Case study: a two-helix minibinder against a DUF4062 domain-containing protein

The target is a DUF4062 domain-containing protein from Burkholderiales, and the binder is a minibinder of 64 residues.

Target sequence: MTQSIFVSSTFVDLESHRRLVRSAITKLELSFKAMEFFGALPDTPMEECLRLVRASKIFVGIIGMRYGDIDPVYGKSMTQLEYEEAQAVRLPTLMYLIDEDHHPVLPKHVDTGAGAEKLVAFKAQLKNAHVVSAFTSPEDLALKVTQDIVRLVGAMAKEPAVQALPDAVDGLMSIERVLAELLRNARPPAGA

Starting binder: QSLGEQQVDKLIAIFKKHAEKMRKAPPDDKEEDKKIEKEFQKEARKLIKEFAKLMKEEKKKKKQ

Predicted complex (target, then binder):
Amino acid sequence: MTQSIFVSSTFVDLESHRRLVRSAITKLELSFKAMEFFGALPDTPMEECLRLVRASKIFVGIIGMRYGDIDPVYGKSMTQLEYEEAQAVRLPTLMYLIDEDHHPVLPKHVDTGAGAEKLVAFKAQLKNAHVVSAFTSPEDLALKVTQDIVRLVGAMAKEPAVQALPDAVDGLMSIERVLAELLRNARPPAGA
Amino acid sequence: QSLGEQQVDKLIAIFKKHAEKMRKAPPDDKEEDKKIEKEFQKEARKLIKEFAKLMKEEKKKKKQ
Repeated sequence: MTQSIFVSSTFVDLESHRRLVRSAITKLELSFKAMEFFGALPDTPMEECLRLVRASKIFVGIIGMRYGDIDPVYGKSMTQLEYEEAQAVRLPTLMYLIDEDHHPVLPKHVDTGAGAEKLVAFKAQLKNAHVVSAFTSPEDLALKVTQDIVRLVGAMAKEPAVQALPDAVDGLMSIERVLAELLRNARPPAGA
Repeated sequence: QSLGEQQVDKLIAIFKKHAEKMRKAPPDDKEEDKKIEKEFQKEARKLIKEFAKLMKEEKKKKKQ
């Protein structure tokens, strides 16, 4: 019943982004799915992530300045494999690419060499396949994801005029809670 | 664009106004931060209350 959303990104460089997006999805009373919720399972982490993608209703991809570790069997990062699985099963897909001009990043969170080359190619592929959205901070991302998810879920579940009743009020209250959290985080931390 | 979608857009506009105030406020002024947060909540809750009232009135009209 609840729409499930798989959130795909590299982890260490985007921890704050994932946390705020998870918080927003949870406050919207939607199901957040991502690899960090795995317990002990008999299959590999790759197989479990791809199974979770296939079981989800919406795919959210978040791309920073890291391609991620290249799987030696598939020659691709986990993030790219998750995206490709979402396309194979035709999930509604929302893609968010870091604004390389306006989003500060730590140098250690920027891949070089073969990883950087694969990331450039992957970003180009995404821009050709989707209307991608850019983000300048974890808070900017969470706001954009919230807006896009609300519109997408509404379109997927629209009913006749009855949908204008108290359900819409509850939805607005949930969105207000998301925005209040984002407002508390609107400033960058002082200094470095 | 549905009436509910219009309210979401208005709510986001209210948020953006207060986020800009927060960005311009003096650093380390926690009382100003709290004031801006309270102003956002007041304005957002007012919008939601007005919408809820409109929905109740529409429901009564349909029953007549």

Everything reported here is computed, not measured: the structures come from a prediction model, and the effect of each sequence change is inferred from how that model rates the interface.

Here is the call for D9E + A52E, set against the starting design as the first incumbent: binding is predicted to go up. D9, on the binder's first helix, forms a salt bridge with target R151, and E9 holds no steady contact in its place. A52, on the second helix, only grazes target V169, whereas E52 rests against it. The longer side chain at 52 may help, but the two substitutions arrive together and neither can be credited alone. Both are carried forward, and this variant becomes the incumbent.

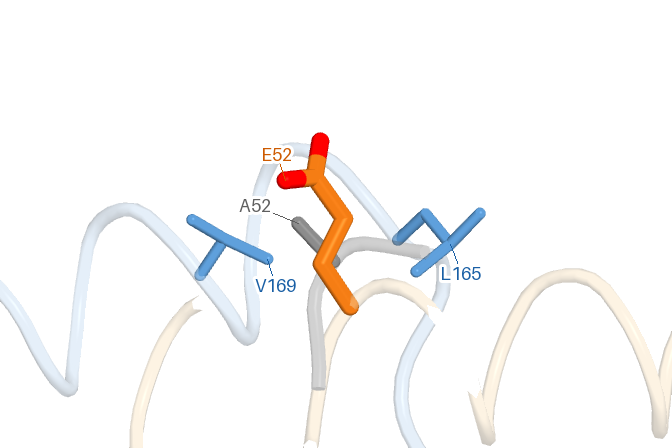
A52E beside target residues L165 and V169, with the old side chain in gray, the new one in orange and the target's residues in blue. Only one of the repeated predictions is pictured each time, with dashes for its possible hydrogen bonds; only those that persist from model to model count as bonds in the text.

Regarding the target, the F40Y + F51I variant is predicted to be a worse binder than the incumbent. Both positions are on the second helix. F40 lies against target E176, L179, A180 and L183; Y40 keeps all four and adds a hydrogen bond to the backbone of E176. F51 covers target A168, V169 and L172, while I51 reaches only L172. The smaller, non-aromatic side chain at 51 plausibly costs more than the new hydrogen bond returns, though the pair is not separated. The incumbent stays.

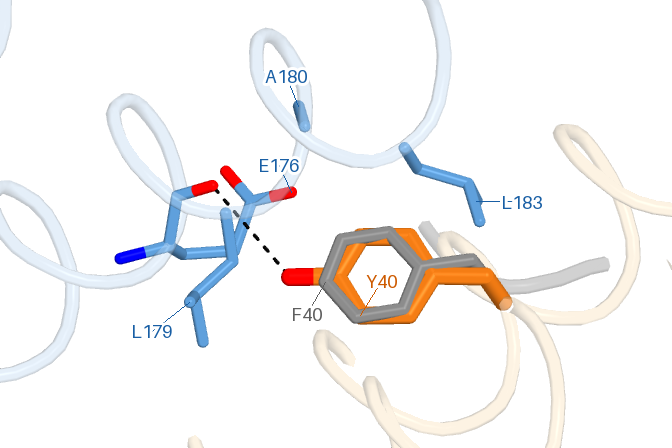
F40Y beside target residues E176, L179, A180 and L183.

For F51Y + E52A, the predicted effect is strongly unfavorable for binding. Yet the local contacts hardly move: Y51 still touches target A168, V169 and L172, and A52 still meets V169. On the first helix, V8 gains target V150 and I12 loses L143. These contacts do not explain so large a drop. One possibility is that the tyrosine's polar hydroxyl is unwelcome against such a greasy patch. Neither substitution is kept.

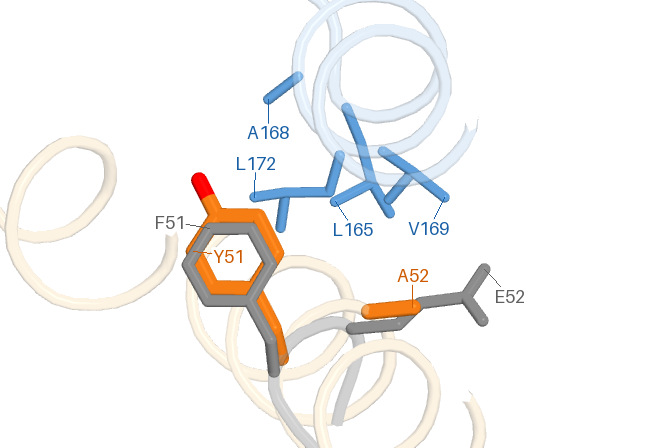
F51Y and E52A beside target residues L165, A168, V169 and L172.

With F51M + M55F, predicted binding to the target is greatly diminished. In the incumbent, F51 covers target A168, V169 and L172, and M55, one turn further along the second helix, sits against L165. The model finds no placement of the variant that it trusts, so there are no new contacts to compare. Swapping an aromatic ring for a flexible chain at 51 may be part of the trouble, but the F55 change could equally matter. The incumbent is unchanged.

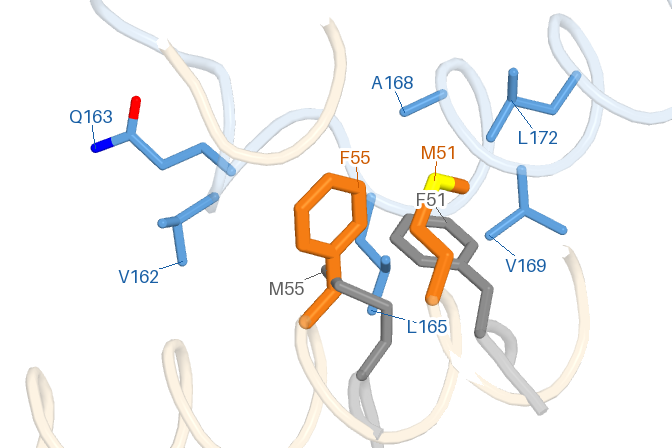
F51M and M55F beside target residues V162, Q163, L165, A168, V169 and L172.

Here is the call for F15Y + E39Q: binding is predicted to go up by a large margin. F15, in the middle of the first helix, nestles among target L143, L179, L182 and L183. Y15 keeps all of these, also touches E139, and makes hydrogen bonds to E139 and to the backbone of L182. Nearby, binder R23 gains a salt bridge with E139, and L11 trades L172 for E176 and L179. Residue 39, on the second helix, has no steady target contact before or after. The tyrosine is therefore the likelier source of the gain: its ring suits the leucines and its hydroxyl suits the polar edge. Both substitutions are carried forward in a new incumbent.

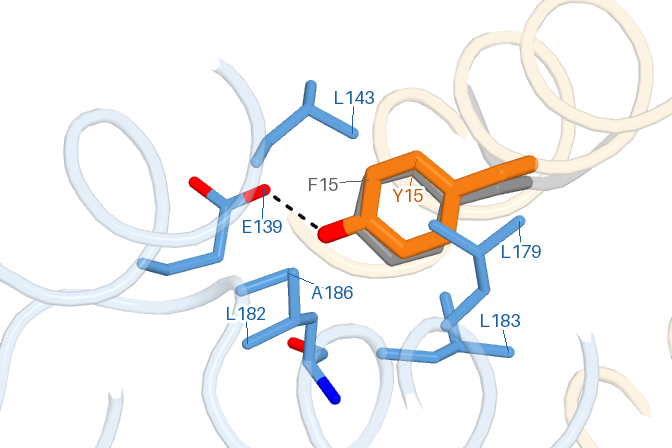
F15Y beside target residues E139, L143, L179, L182, L183 and A186.

Regarding the target, the V8L + Y15I variant is predicted to be a far worse binder than the incumbent. V8, near the start of the first helix, rests on target V150 and I175, and Y15 has the leucine contacts and hydrogen bonds just described. The variant yields no placement the model trusts. Isoleucine cannot make the tyrosine's hydrogen bonds, which is a likely contributor, but the effect of V8L cannot be told apart from it. Y15 and V8 both stay.

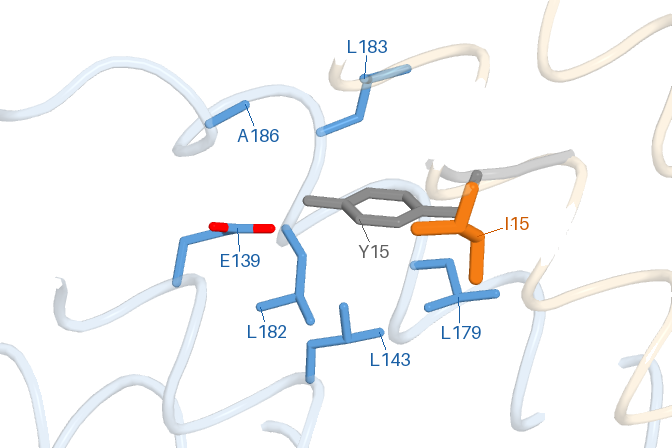
Y15I, laid onto the earlier design's pose, beside target residues E139, L143, L179, L182, L183 and A186.

For E9N + M55Q, the predicted effect is roughly neutral for binding. E9 makes only slight contact with target R151, and N9 makes none that lasts. M55 sits against L165, while Q55 shifts to a light touch on A168 and V169. Elsewhere, L11 regains L172. Both sites seem to contribute modestly, so a change to a neutral polar side chain appears tolerable at each. With no predicted gain, the substitutions are not adopted.

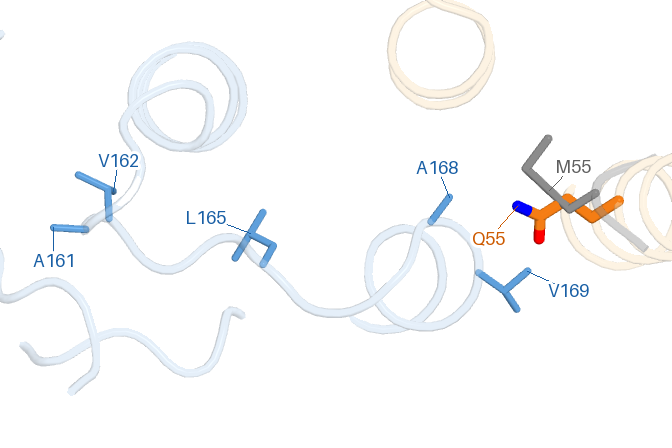
M55Q beside target residues A161, V162, L165, A168 and V169.

With A44Y + I48M, predicted binding to the target is greatly diminished. Both residues are on the second helix. A44 lightly touches target E176, and I48 sits against L172, M173 and E176. No trusted placement emerges for the variant, so its contacts cannot be read. A large tyrosine where a small alanine lies close to the target may not fit, though I48M may also be to blame. The incumbent stands.

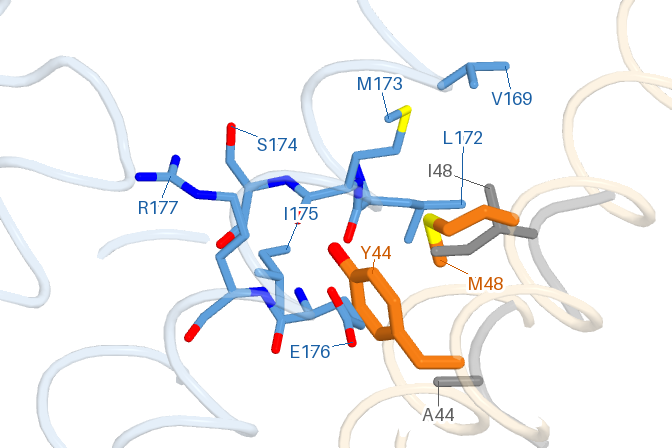
A44Y and I48M, laid onto the earlier design's pose, beside target residues V169, L172, M173, S174, I175, E176 and R177.

Here is the call for Y15F + E52A: binding is predicted to go down by a large margin. F15 still lies against target L143, L179, L182 and L183, but the contact with E139 and both of the tyrosine's hydrogen bonds are gone. Binder R23 also loses its salt bridge with E139 and its hydrogen bond to the backbone of A186, and M22 loses A186. E37 gains a salt bridge with target R184. A52 still meets V169, as E52 does. The missing hydroxyl at 15 is the likelier cause, though E52A is not cleared. Y15 and E52 are retained.

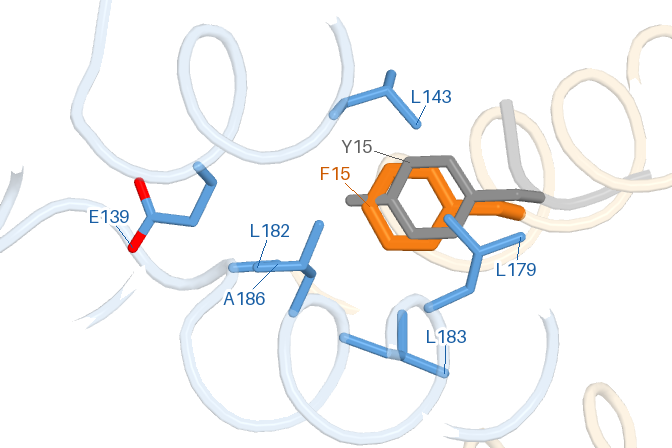
Y15F beside target residues E139, L143, L179, L182, L183 and A186.

Regarding the target, the E37A + M55F variant is predicted to be a worse binder than the incumbent. E37, on the second helix, lies against target R184; A37 merely brushes L183. M55 sits on L165, while F55 moves to A168. Y15 also loses its hydrogen bond to the backbone of L182. Removing a negative charge beside an arginine is a plausible cost, but the shift at 55 may share in it. Neither substitution is kept.

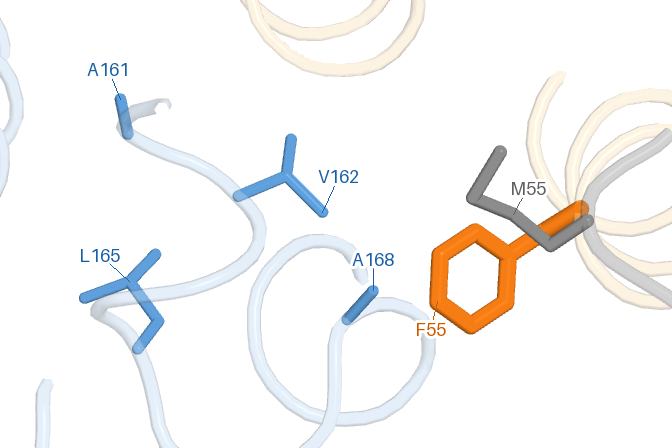
M55F beside target residues A161, V162, L165 and A168.

For I12K + Q41L, the predicted effect is strongly unfavorable for binding. I12, on the first helix, rests on target Q147, and K12 makes a hydrogen bond to that same residue. Q41, on the second helix, lightly touches E176, and L41 does little more, adding A180. V8 gains Q147 and E37 gains a salt bridge with R184, but Y15 loses its hydrogen bond to the backbone of L182, R23 loses its own to the backbone of A186, and F40 loses E176. A charged lysine is probably a poor substitute for a greasy isoleucine here, even with its new bond. The incumbent remains.

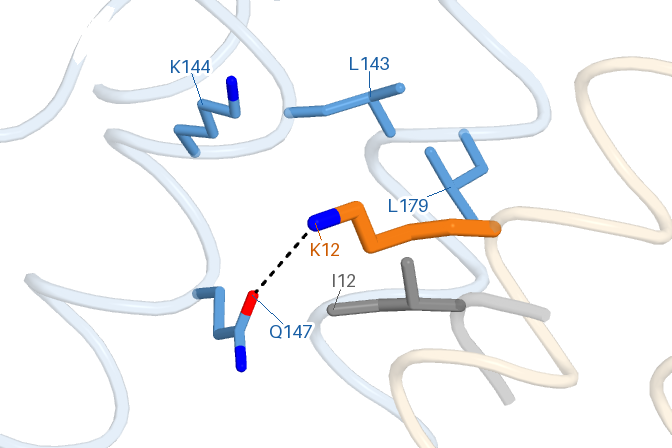
I12K beside target residues L143, K144, Q147 and L179.

With E37D + E52M, predicted binding to the target is about preserved. D37 turns the incumbent's contact with target R184 into a salt bridge, and M52 still rests on V169. R23 loses its hydrogen bond to the backbone of A186. Aspartate keeps the negative charge that suits R184, which may be why the change is tolerated. As there is no clear predicted gain, E37 and E52 stay in the incumbent.

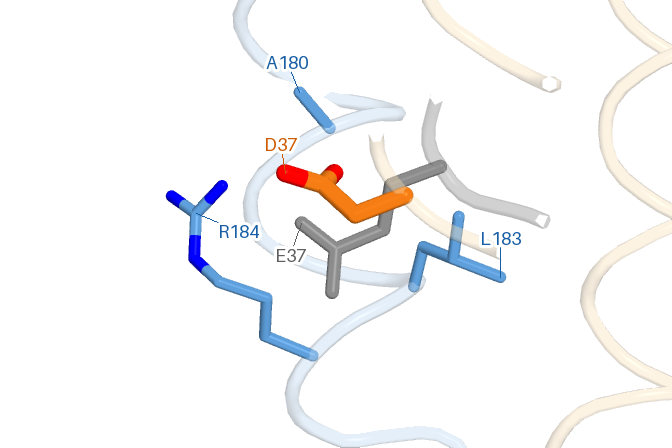
E37D beside target residues A180, L183 and R184.

Here is the call for L11D + R23M: binding is predicted to go down by a large margin. L11, on the first helix, sits against target I175, E176 and L179; D11 only grazes L172 and L179. R23, near the end of that helix, gives up its salt bridge with E139 and its hydrogen bond to the backbone of A186, and M23 lies against R187 and P188 instead. Y15 loses E139 altogether and its bond to the backbone of L182. I12 gains L179, and E37 gains a salt bridge with R184. An acid in a greasy spot and a lost positive charge beside E139 both look costly, and their shares are unknown. L11 and R23 stay.

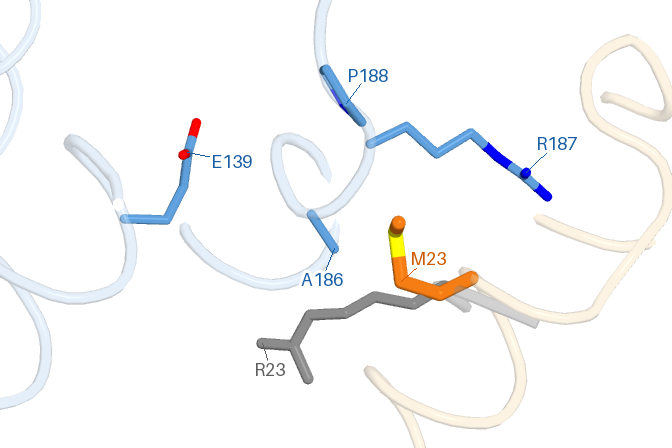
R23M beside target residues E139, A186, R187 and P188.

Regarding the target, the Y15F + A19L variant is predicted to be a far worse binder than the incumbent. F15 keeps target L179, L182 and L183 but loses L143, E139 and both hydrogen bonds. A19, one turn further along the first helix, lightly touches L183 and A186, and L19 settles on L183. R23 loses its salt bridge with E139 and its bond to the backbone of A186, and the backbone of A25, in the loop, lets go of R187. E37 gains a salt bridge with R184. Losing the tyrosine's polar group again fits the drop, although the bulkier L19 may add to it. The incumbent holds.

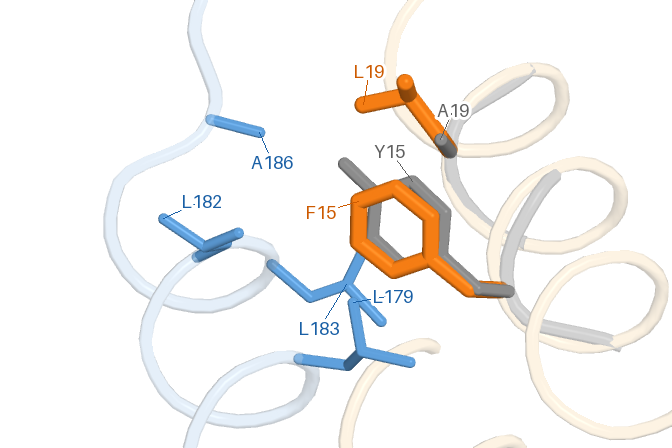
Y15F and A19L, with the old binder laid onto the new pose, beside target residues L179, L182, L183 and A186.

For G4I + Y15M, the predicted effect is strongly unfavorable for binding. G4, near the start of the first helix, has no steady target contact, and I4 finds P160. M15 touches only Q147 and L179, giving up both hydrogen bonds and most of the leucines. E5 gains G154 and A155, and E9 gains R151, but V8 loses I175 and L11 loses E176 and L179. Methionine lacks both the ring and the hydroxyl of tyrosine, a likely cause, though I4 may contribute to the rearrangement. Neither substitution is adopted.

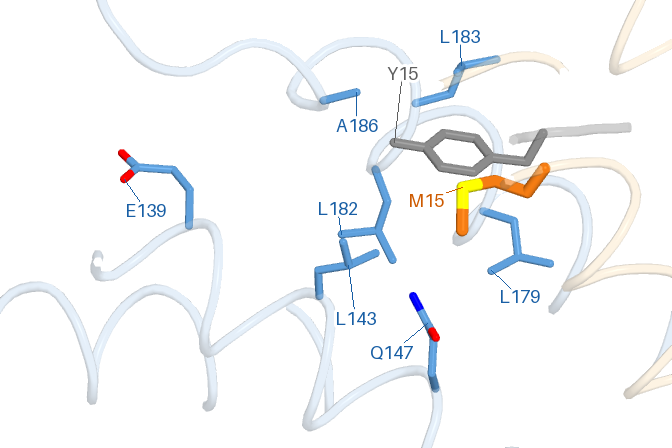
Y15M beside target residues E139, L143, Q147, L179, L182, L183 and A186.

With L11S + F40R, predicted binding to the target is diminished. S11 only skims target L172 and L179, where L11 sits against I175, E176 and L179. R40 forms a salt bridge with E176 and keeps A180 and L183, but loses L179. K16 gains L143 and E37 gains L183, while H18 loses L183 and R23 loses its bond to the backbone of A186. The new salt bridge apparently does not repay the greasy surface given up at the two positions. L11 and F40 stay.

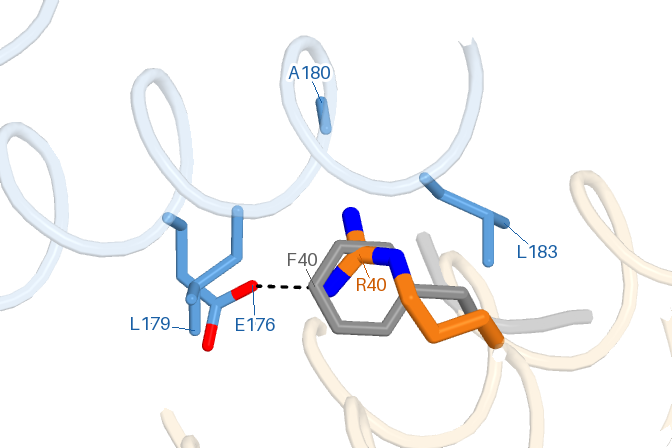
F40R beside target residues E176, L179, A180 and L183.

Here is the call for E37R + F51V: binding is predicted to go down. R37 lies against target L183 and R184, and V51 keeps L172 but loses A168 and V169. L11 gains L172, while Y15 loses E139 and its bond to the backbone of L182. Placing a positive charge beside R184 and shrinking the side chain at 51 are both plausible costs, and the variant does not separate them. The incumbent is unchanged.

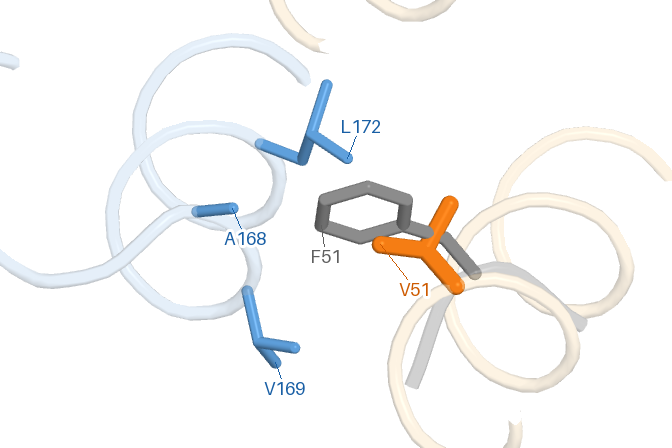
F51V beside target residues A168, V169 and L172.

Regarding the target, the E37D + F40A variant is predicted to be a far worse binder than the incumbent. E37 lies against target R184, and F40 covers E176, L179, A180 and L183. The model offers no trusted placement for the variant, so its contacts are unknown. Because D37 is tolerated alongside E52M, suspicion falls on F40A, where a tiny side chain replaces a large aromatic one. Neither substitution is kept.

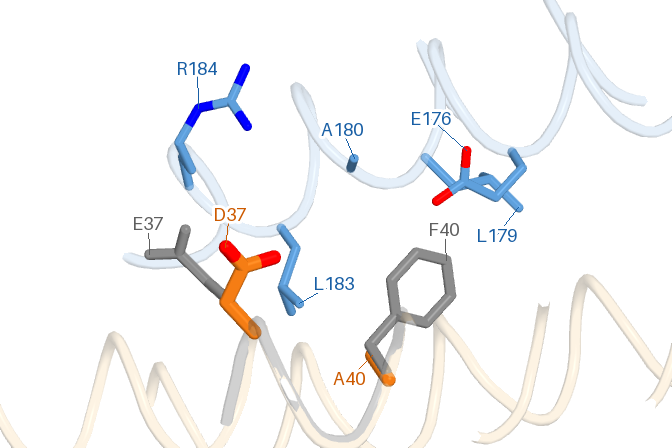
E37D and F40A, laid onto the earlier design's pose, beside target residues E176, L179, A180, L183 and R184.

The overall best is therefore the variant that carries D9E, F15Y, E39Q and A52E together. It is predicted to be a far better binder than the starting design.

Final binder: QSLGEQQVEKLIAIYKKHAEKMRKAPPDDKEEDKKIEKQFQKEARKLIKEFEKLMKEEKKKKKQ

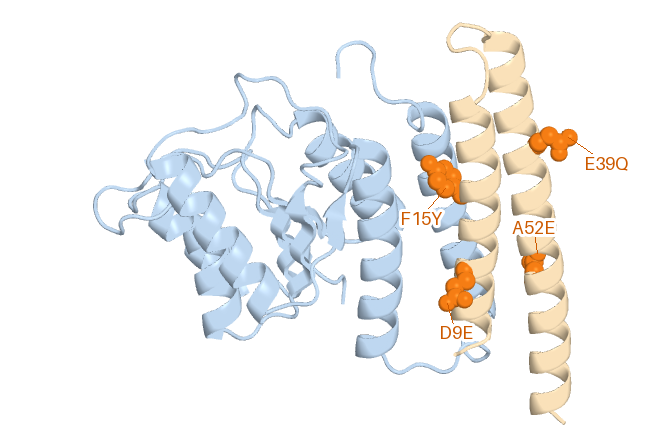
The whole final complex, with the target in pale blue, the binder in pale orange and the side chains that differ from the start as orange spheres.

What the predictions favor for this target is a greasy two-helix face with a few well-placed polar contacts at its edge. The clearest lesson is at binder position 15, where tyrosine meets the target's leucines and also bonds to E139 and the backbone of L182. Every variant with phenylalanine, isoleucine or methionine there fares far worse, though each carries a second substitution. R23 belongs to the same cluster through its salt bridge with E139; its bond to the backbone of A186 looks less essential, since the E37D + E52M variant loses it at no clear predicted cost.

On the second helix, positions 40 and 51 favor phenylalanine. Tyrosine, arginine and alanine at 40, and isoleucine, tyrosine, methionine and valine at 51, all appear only in variants predicted to be worse. On the first helix, L11 and I12 are best left greasy, as aspartate or serine at 11 and lysine at 12 accompany losses. V8 and I48 also seem worth keeping, on thinner evidence.

Position 37 favors a negative charge facing target R184: aspartate is tolerated in one pairing, while alanine and arginine come with losses. Positions 9 and 55 are more forgiving of polar side chains, although phenylalanine at 55 appears only in losing pairs. At 52, glutamate and methionine both serve, and alanine is never tested apart from a change at an important aromatic. The loop's backbone bonds to target R187, and D33's salt bridge with it, are untested but sensible to preserve.

The main things to avoid are charged or small side chains where the target is greasy, positive charge beside R184, and any trade of a well-filled greasy contact for a single new polar one.